The target is a bacterial DUF6881 domain-containing protein.

Target sequence: MSRRTYIMVDHVHCHGDMPVRICSELDENRYELRKVEVFRDGSIGYAYDDIEAGPTGLGKLPVPPLEEIAQDPYEIFFPKEITQEEFEQIWKEIVEGAR

Starting nanobody (VHH), numbered sequentially along the chain: QVQLQESGGGLVQAGGSLRLSCTTSGFISSIRFISWFRQAPGEEREFVGAILNLFGGVDYADSVKGRFTISRDNAKNTFYLQMNSLKTEDTAVYYCAAGSTSHYTRVESAKYWGQGTQVTVSS

Predicted complex (target, then binder):
């Protein structure tokens, strides 16, 4: 049975057109299955399958291990693993609530 | 707020190598990607490769995989496209472009563009 990973990454910056929080569901090979991005003004983007809302899309590359994200030499990220239940709650509130 | 300028184009024989540069200025941290596109005469601009600002990573079009390499030099605010094993079909104007969305392969998603630099590969 394939295992999924759920992550949340906070990105510290002052720009309005870059997300400040990225929540992702990853497959067993760390490719993105679902993604939610939250922007500084509270607006959102999301993506799953071939559906894209706002500027957000699924990446074509695997997401690096969280330690590599945390040690990015150019950006300030705070990554963490979250539970499936936490991700589903975020998805429900942001993506389904935005409908 | 982000300005891009390509350099390094020229005439090269097939099988040769060339390195293009994309010098950046302004708020580089406000962009998600730097992409290279190219346009041959009478064709649409096509994706060549990109370097991603979020979570790192470099992606390439299938036609250039294994021959082209993208790298970054933050000390010079410069991105490079190293082109090896060049073919006549690589002849095009090459553009660097940047944007703030996840859609780094789409021309319409690029917000900032350089002027382009000509690469001509002769047989």

All structures and outcomes described here are model predictions, and none is an experimental measurement.

## Trial 1: position 53

N53→F, in the binder's CDR2, gives a better predicted binder than the starting design. The start cannot be placed reliably on the target, whereas the variant can, with F53 just grazing target E75. So light a contact does not explain the gain. F53 is kept, and this variant becomes the reference, the running best on which new swaps are made.

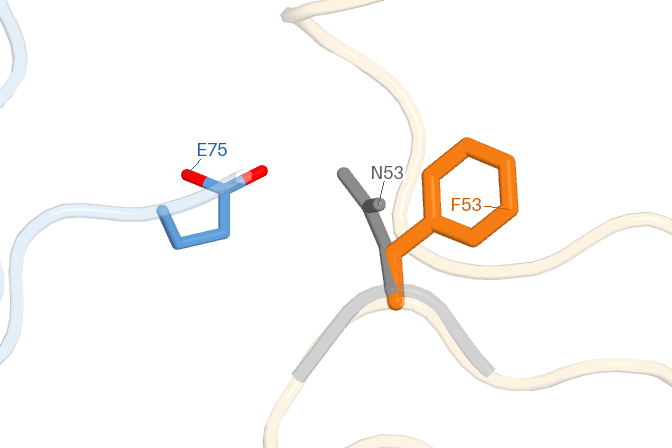
N53→F beside target E75, with the old side chain in gray, the new one in orange and target residues in blue. In every panel, a dashed line is a polar contact in that particular model; the description keeps to bonds found in a majority of the models.

## Trial 2: position 104

With Y104→E in CDR3, predicted binding is weaker. The reference tyrosine only brushes target K60. A glutamate could in principle pair with that lysine, but the variant has no dependable binding geometry. The tyrosine may do more than its light contact suggests, perhaps by supporting the loop's shape. The reference keeps Y104.

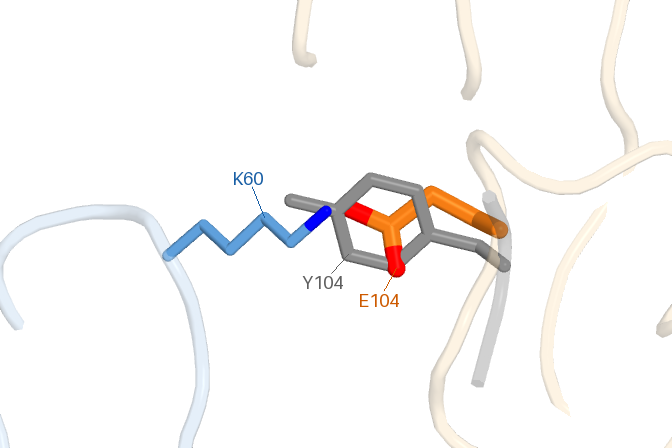
Y104→E with target K60.

## Trial 3: positions 31, 54 and 100

I31→L/L54→H/S100→Y, one swap in each CDR, is strongly disfavored by the calculation. In the reference, binder I31 lies at the edge of target M18, binder L54 rests against target M18, P19 and F77, and binder S100 hydrogen-bonds to target D17.

The variant cannot be docked with confidence. A polar histidine plausibly suits the nonpolar patch less well than leucine, and tyrosine may be too long to reproduce the serine's hydrogen bond, but the effects cannot be separated. None of the swaps is kept.

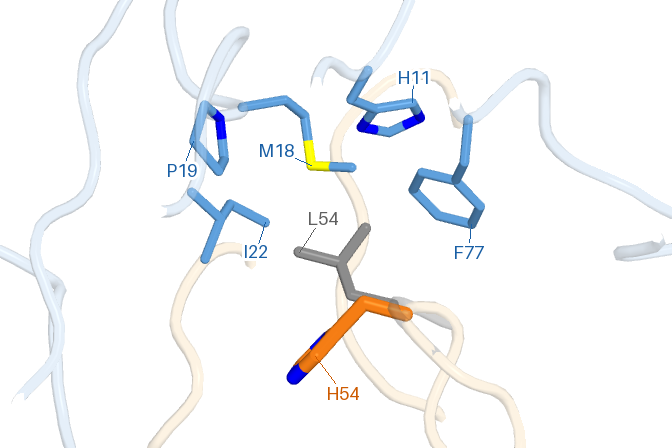
L54→H, with the variant overlaid on the reference pose, among target H11, M18, P19, I22 and F77.

## Trial 4: position 55

Predicted affinity is higher after F55→Y in CDR2. The phenylalanine sits in a hydrophobic patch formed by target V9, I22, P64, I69 and F77. Tyrosine keeps these contacts and also reaches target V63. In the binder's framework, K76 replaces N74 against target Y74.

The swap preserves the aromatic ring and adds a hydroxyl at its tip. No new hydrogen bond appears, so the gain may come from a fuller fit to the patch. Y55 joins the reference.

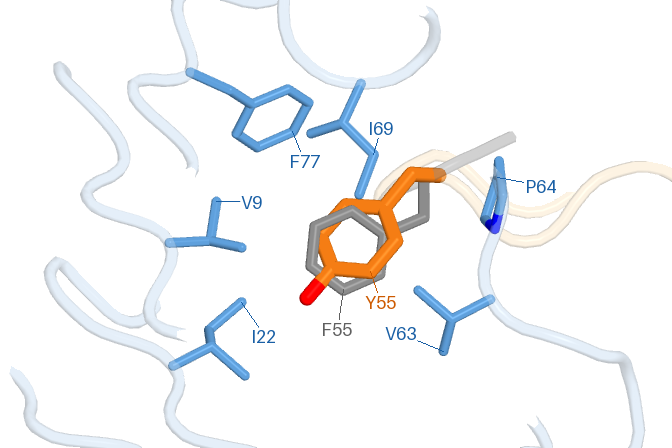
F55→Y among target V9, I22, V63, P64, I69 and F77.

## Trial 5: positions 55, 104 and 111

Y55→F/Y104→P/K111→D makes a far poorer predicted binder. In the reference, binder Y55 occupies the hydrophobic patch, while in CDR3, Y104 skims target K60 and binder K111 forms a salt bridge with target D17.

No reliable complex emerges for the variant. Phenylalanine undoes the favorable swap of trial 4, proline restricts the CDR3 backbone, and aspartate puts a negative charge where a positive one meets an acidic target residue. Each could contribute, and the reference is unchanged.

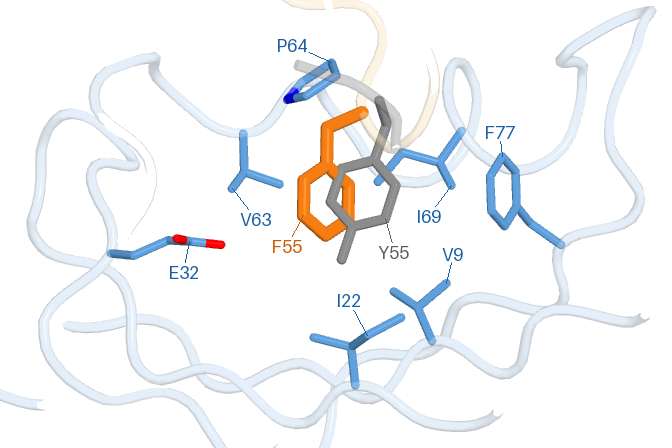
Y55→F with target V9, I22, E32, V63, P64, I69 and F77.

## Trial 6: position 32

R32→I, in CDR1, leaves predicted affinity much lower. The arginine lies along target M18 and forms a salt bridge with target E37, although it also comes near the like charge of target K35. Isoleucine retains only the M18 contact. In CDR2, L54 comes away from target M18 and P19, and binder Y55 from target I22.

Hydrogen bonds gained from binder S29 to target H15, through backbone, and from binder S100 to target D17 do not compensate. The salt bridge seems worth more than any repulsion from K35 costs, so R32 stays.

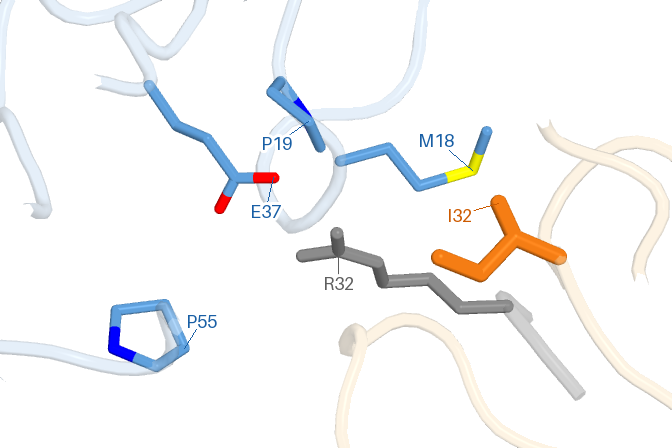
R32→I with target M18, P19, E37 and P55.

## Trial 7: position 102

The calculation strongly disfavors S102→L in CDR3. The serine nestles against target G57 and hydrogen-bonds to the backbone of target P55 and G57. Leucine still meets G57 but makes none of those bonds. Binder L54 trades target M18 and P19 for I22, which binder Y55 loses, and framework R72 gains a backbone hydrogen bond to target Y74.

The missing bonds may be only part of the cause. The shifts in CDR2 suggest that leucine is too bulky to sit so near the target's backbone without moving the binder. The swap is dropped.

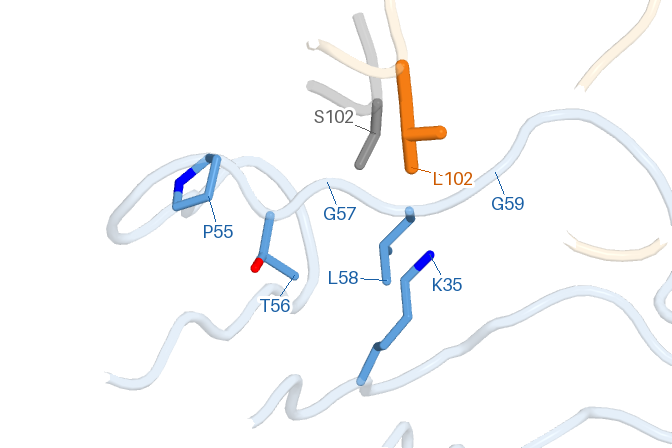
S102→L beside target K35, P55, T56, G57, L58 and G59.

## Trial 8: positions 32 and 104

Predicted binding is much weaker with R32→N/Y104→N, and the variant's placement is uncertain. In CDR1, a short, neutral asparagine cannot replace the arginine's salt bridge to target E37 and offers less surface to target M18. In CDR3, the ring next to target K60 is removed. Single swaps at both positions have already been unfavorable, so either or both may be responsible. Neither is carried forward.

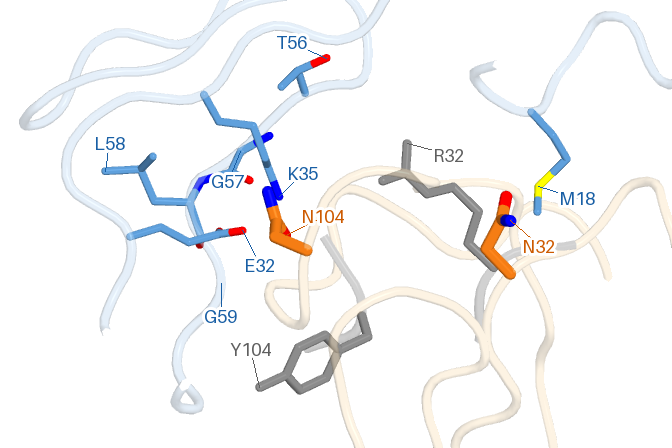
R32→N/Y104→N, superimposed on the reference pose, with target M18, E32, K35 and T56 through G59.

## Trial 9: position 104

Y104→P on its own yields a much poorer predicted binder. The tyrosine's contact with target K60 is marginal, yet with proline there the model settles on no trustworthy arrangement. Proline lacks a backbone amide hydrogen and limits the shapes a loop can take. Together with the glutamate result, this suggests that Y104 helps hold CDR3 in a suitable conformation, though the contacts do not show how. The swap is rejected.

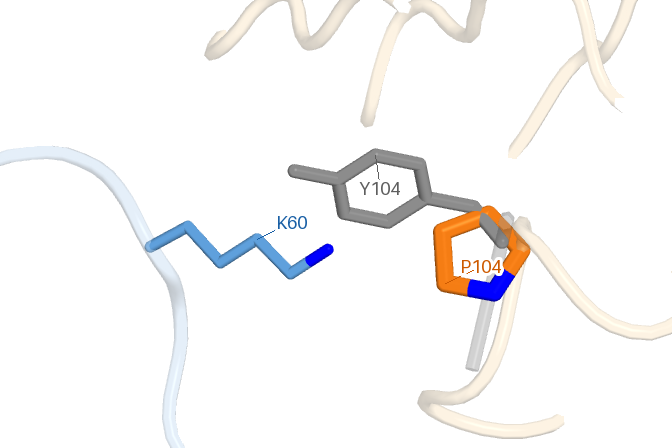
Y104→P next to target K60.

## Trial 10: positions 30 and 106

For S30→I/R106→W, predicted affinity is far lower. In the reference, S30 of CDR1 lightly meets target H15, D17 and M18, and R106 of CDR3 forms a salt bridge with target E52. The variant has no well-defined bound position. Isoleucine may crowd the target loop, and tryptophan cannot supply the ion pair, but neither swap is tested alone. Both are discarded.

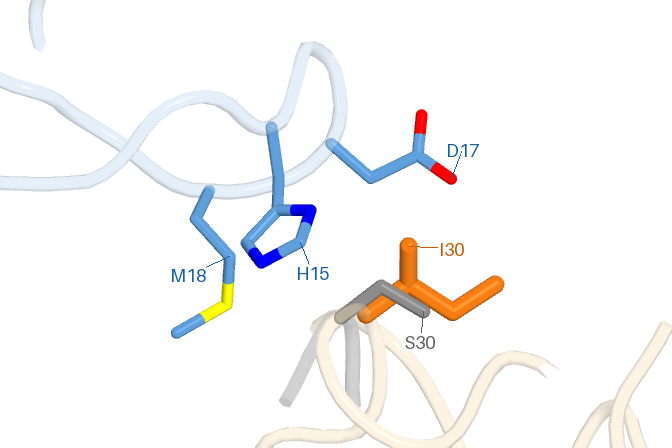
S30→I, with the variant laid over the reference pose, near target H15, D17 and M18.

## Trial 11: positions 102 and 105

S102→P/T105→D, both in CDR3, is favored by the calculation. Proline stays against target G57 while giving up the serine's hydrogen bonds to the target backbone. Aspartate turns the threonine's glancing contact with target K60 into a salt bridge. Elsewhere, binder T101 leaves target P55, and binder R106 loses its salt bridge to target E52.

The new charge pair is a plausible source of the gain, and a compact proline may steady the loop where leucine fits poorly, but their shares are unknown. The serine's hydrogen bonds are evidently dispensable in this combination. Both swaps enter the reference.

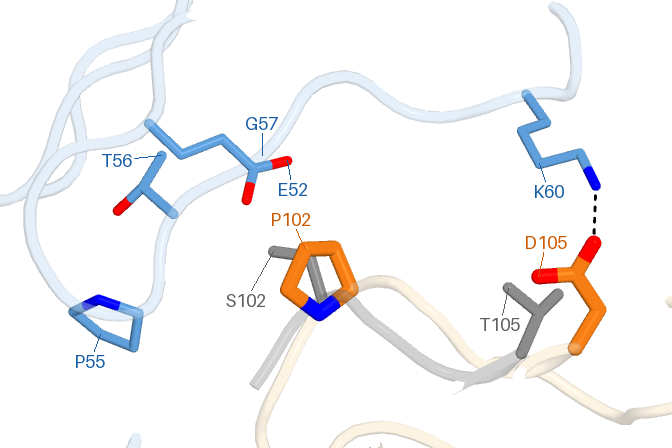
S102→P/T105→D with target E52, P55, T56, G57 and K60.

## Trial 12: positions 32 and 55

R32→M/Y55→N makes predicted binding far weaker. In the reference, binder R32 meets target M18 and E37, and binder Y55 covers target V9, P64, I69 and F77. The variant gives no credible complex. Methionine offers much of arginine's length without its charge, and asparagine is small and polar for a hydrophobic patch. Both losses probably matter, and the reference stands.

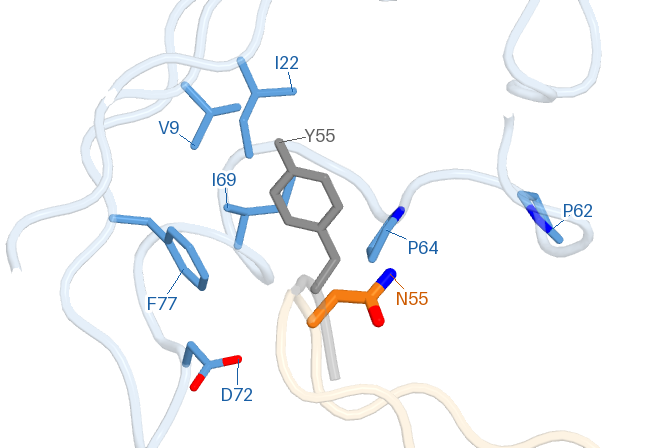
Y55→N, with the variant overlaid on the reference pose, among target V9, I22, P62, P64, I69, D72 and F77.

## Trial 13: positions 55, 102 and 105

The variant Y55→L/P102→N/D105→Q is a far poorer predicted binder, and its position on the target is unresolved. Leucine removes the aromatic ring from the hydrophobic patch, asparagine replaces the rigid proline against target G57, and neutral glutamine cannot keep the salt bridge with target K60. Any of these could account for the decline. Y55, P102 and D105 remain in the reference.

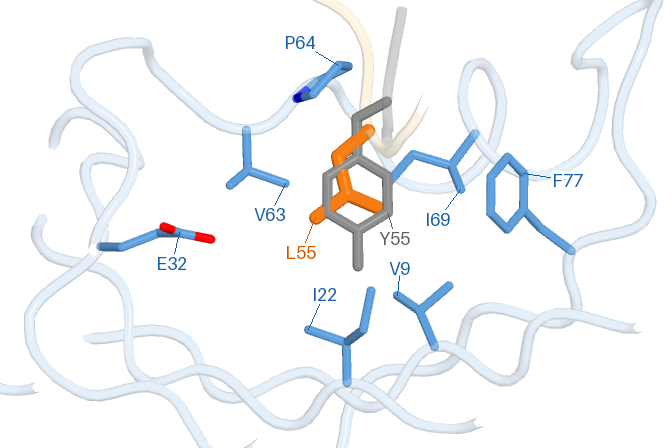
Y55→L among target V9, I22, E32, V63, P64, I69 and F77.

## Trial 14: position 32

R32→Y is heavily disfavored by the calculation. The arginine's salt bridge with target E37 and its contact with target M18 give way to a faint touch between tyrosine and E37. Binder L54 also loses target M18 and P19, as it does in trial 6. A large side chain with a hydrogen-bond donor thus seems insufficient here, and the position appears to need a positive charge on a long, flexible arm. R32 is retained.

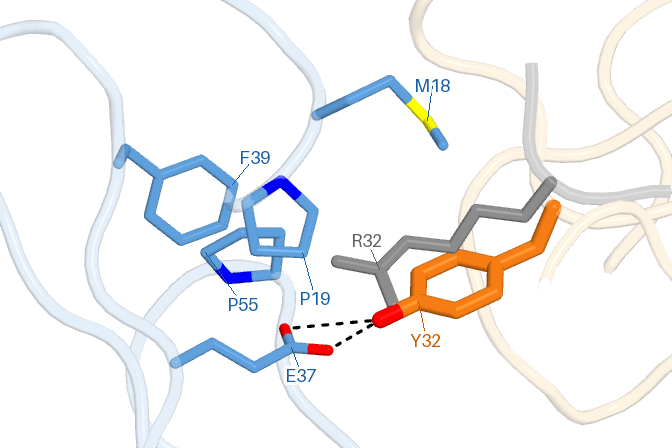
R32→Y with target M18, P19, E37, F39 and P55.

## Trial 15: position 59

After D59→F in CDR2, predicted affinity is much lower. Both side chains lie against target L61, which would seem a good partner for phenylalanine, so the local contact does not explain the result.

Elsewhere, binder F27, L54 and N74 gain contacts with target H15, I22 and Y74, respectively. However, binder L54 loses target P19, and binder Y55 loses target F77. The larger ring may nudge CDR2 out of its preferred seat. The reference keeps D59.

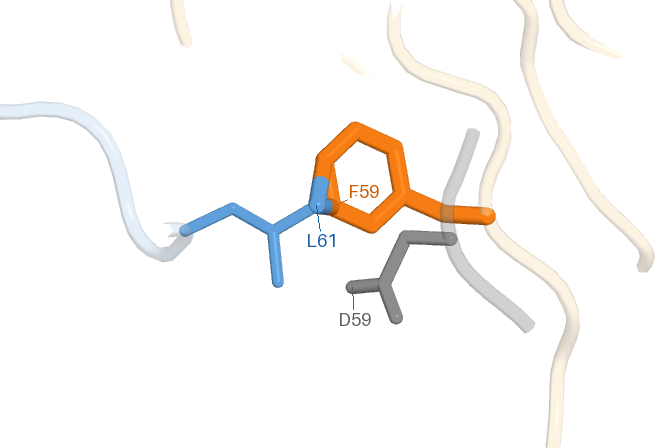
D59→F beside target L61.

## Trial 16: positions 31, 56 and 58

With I31→V/G56→L/V58→F, predicted binding is much stronger. In CDR1, valine grazes target M18 just as isoleucine does, and in CDR2, position 58 stays at the fringe of target L61. The clearest local change is at binder position 56, where glycine hardly reaches target D72 but leucine rests on target P73. Binder F27 and L52 also gain contacts with target H15 and L61, respectively, while binder R32 again lies near the positive charge of target K35.

Broader nonpolar contact is a reasonable explanation, although no single swap can be credited. All three are carried into the reference.

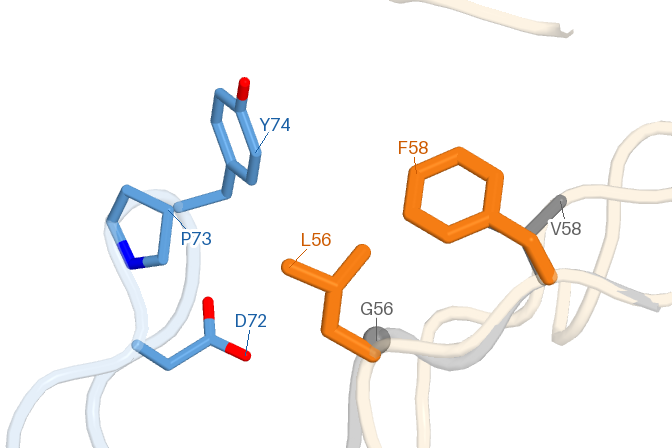
G56→L/V58→F with target D72, P73 and Y74.

## Trial 17: position 55

Y55→I produces a much poorer predicted binder. Tyrosine spans target V9, V63, P64, I69 and F77, whereas isoleucine reaches only P64 and I69. Binder L52 and L54 lose target L61 and F77, respectively, and binder R32 moves away from target K35. Hydrophobicity alone seems inadequate, probably because a short, branched side chain cannot cover the area that a ring does. The reference keeps Y55.

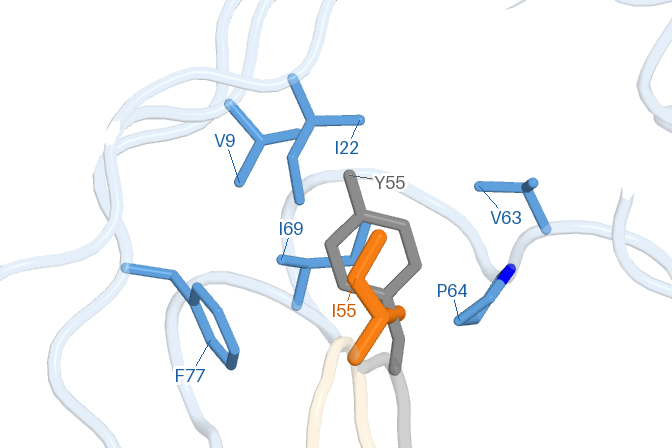
Y55→I among target V9, I22, V63, P64, I69 and F77.

## The top-ranked design

The best design in the series is the variant from trial 16, a far better predicted binder than the start, with a confidently modelled interface. It carries I31→V/N53→F/F55→Y/G56→L/V58→F/S102→P/T105→D.

Final sequence: QVQLQESGGGLVQAGGSLRLSCTTSGFISSVRFISWFRQAPGEEREFVGAILFLYLGFDYADSVKGRFTISRDNAKNTFYLQMNSLKTEDTAVYYCAAGSTPHYDRVESAKYWGQGTQVTVSS

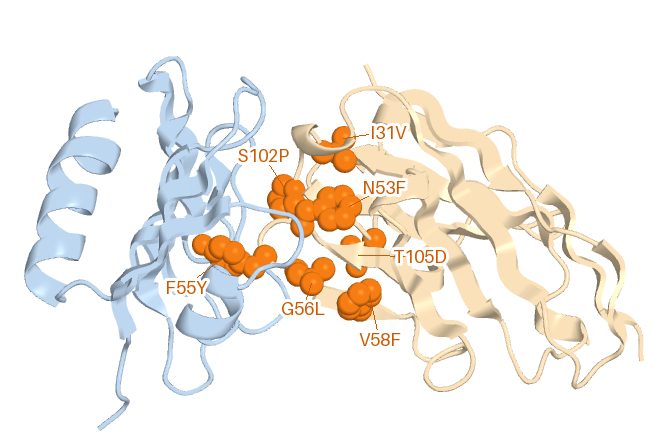
The whole final complex, with the target in pale blue, the binder in pale orange and side chains that differ from the start as orange spheres.

## What this target wants from a binder

The predictions favor a largely nonpolar CDR2 centered on an aromatic ring at position 55. Tyrosine is the best residue tried there, covering target V9, V63, P64, I69 and F77. Binder leucines surround it: L54 on target M18, P19, I22 and F77, L52 on target L61, and L56 on target P73. Binder L56 is supported only together with V31 and F58, while F53 is favored over asparagine without a clear structural reason.

They also favor complementary charges, with arginine at binder position 32 facing target E37 and aspartate at binder position 105 facing target K60. The aspartate is supported jointly with a compact proline at binder position 102, against target G57. Tyrosine is preferred at binder position 104, which lies against target K60 in the final model. The interface is completed by binder F27, S29 and S30 around target H15, binder H103 hydrogen-bonded to target E52, and framework R72 and N74 on target Y74, though none of these is varied alone.

In the binder, the calculations argue against neutral residues at 32, nonaromatic residues at 55, and glutamate or proline at 104. They also disfavor leucine at 102 and phenylalanine at 59, which suggests that added hydrophobic bulk helps only where it leaves L54 and Y55 seated on the target.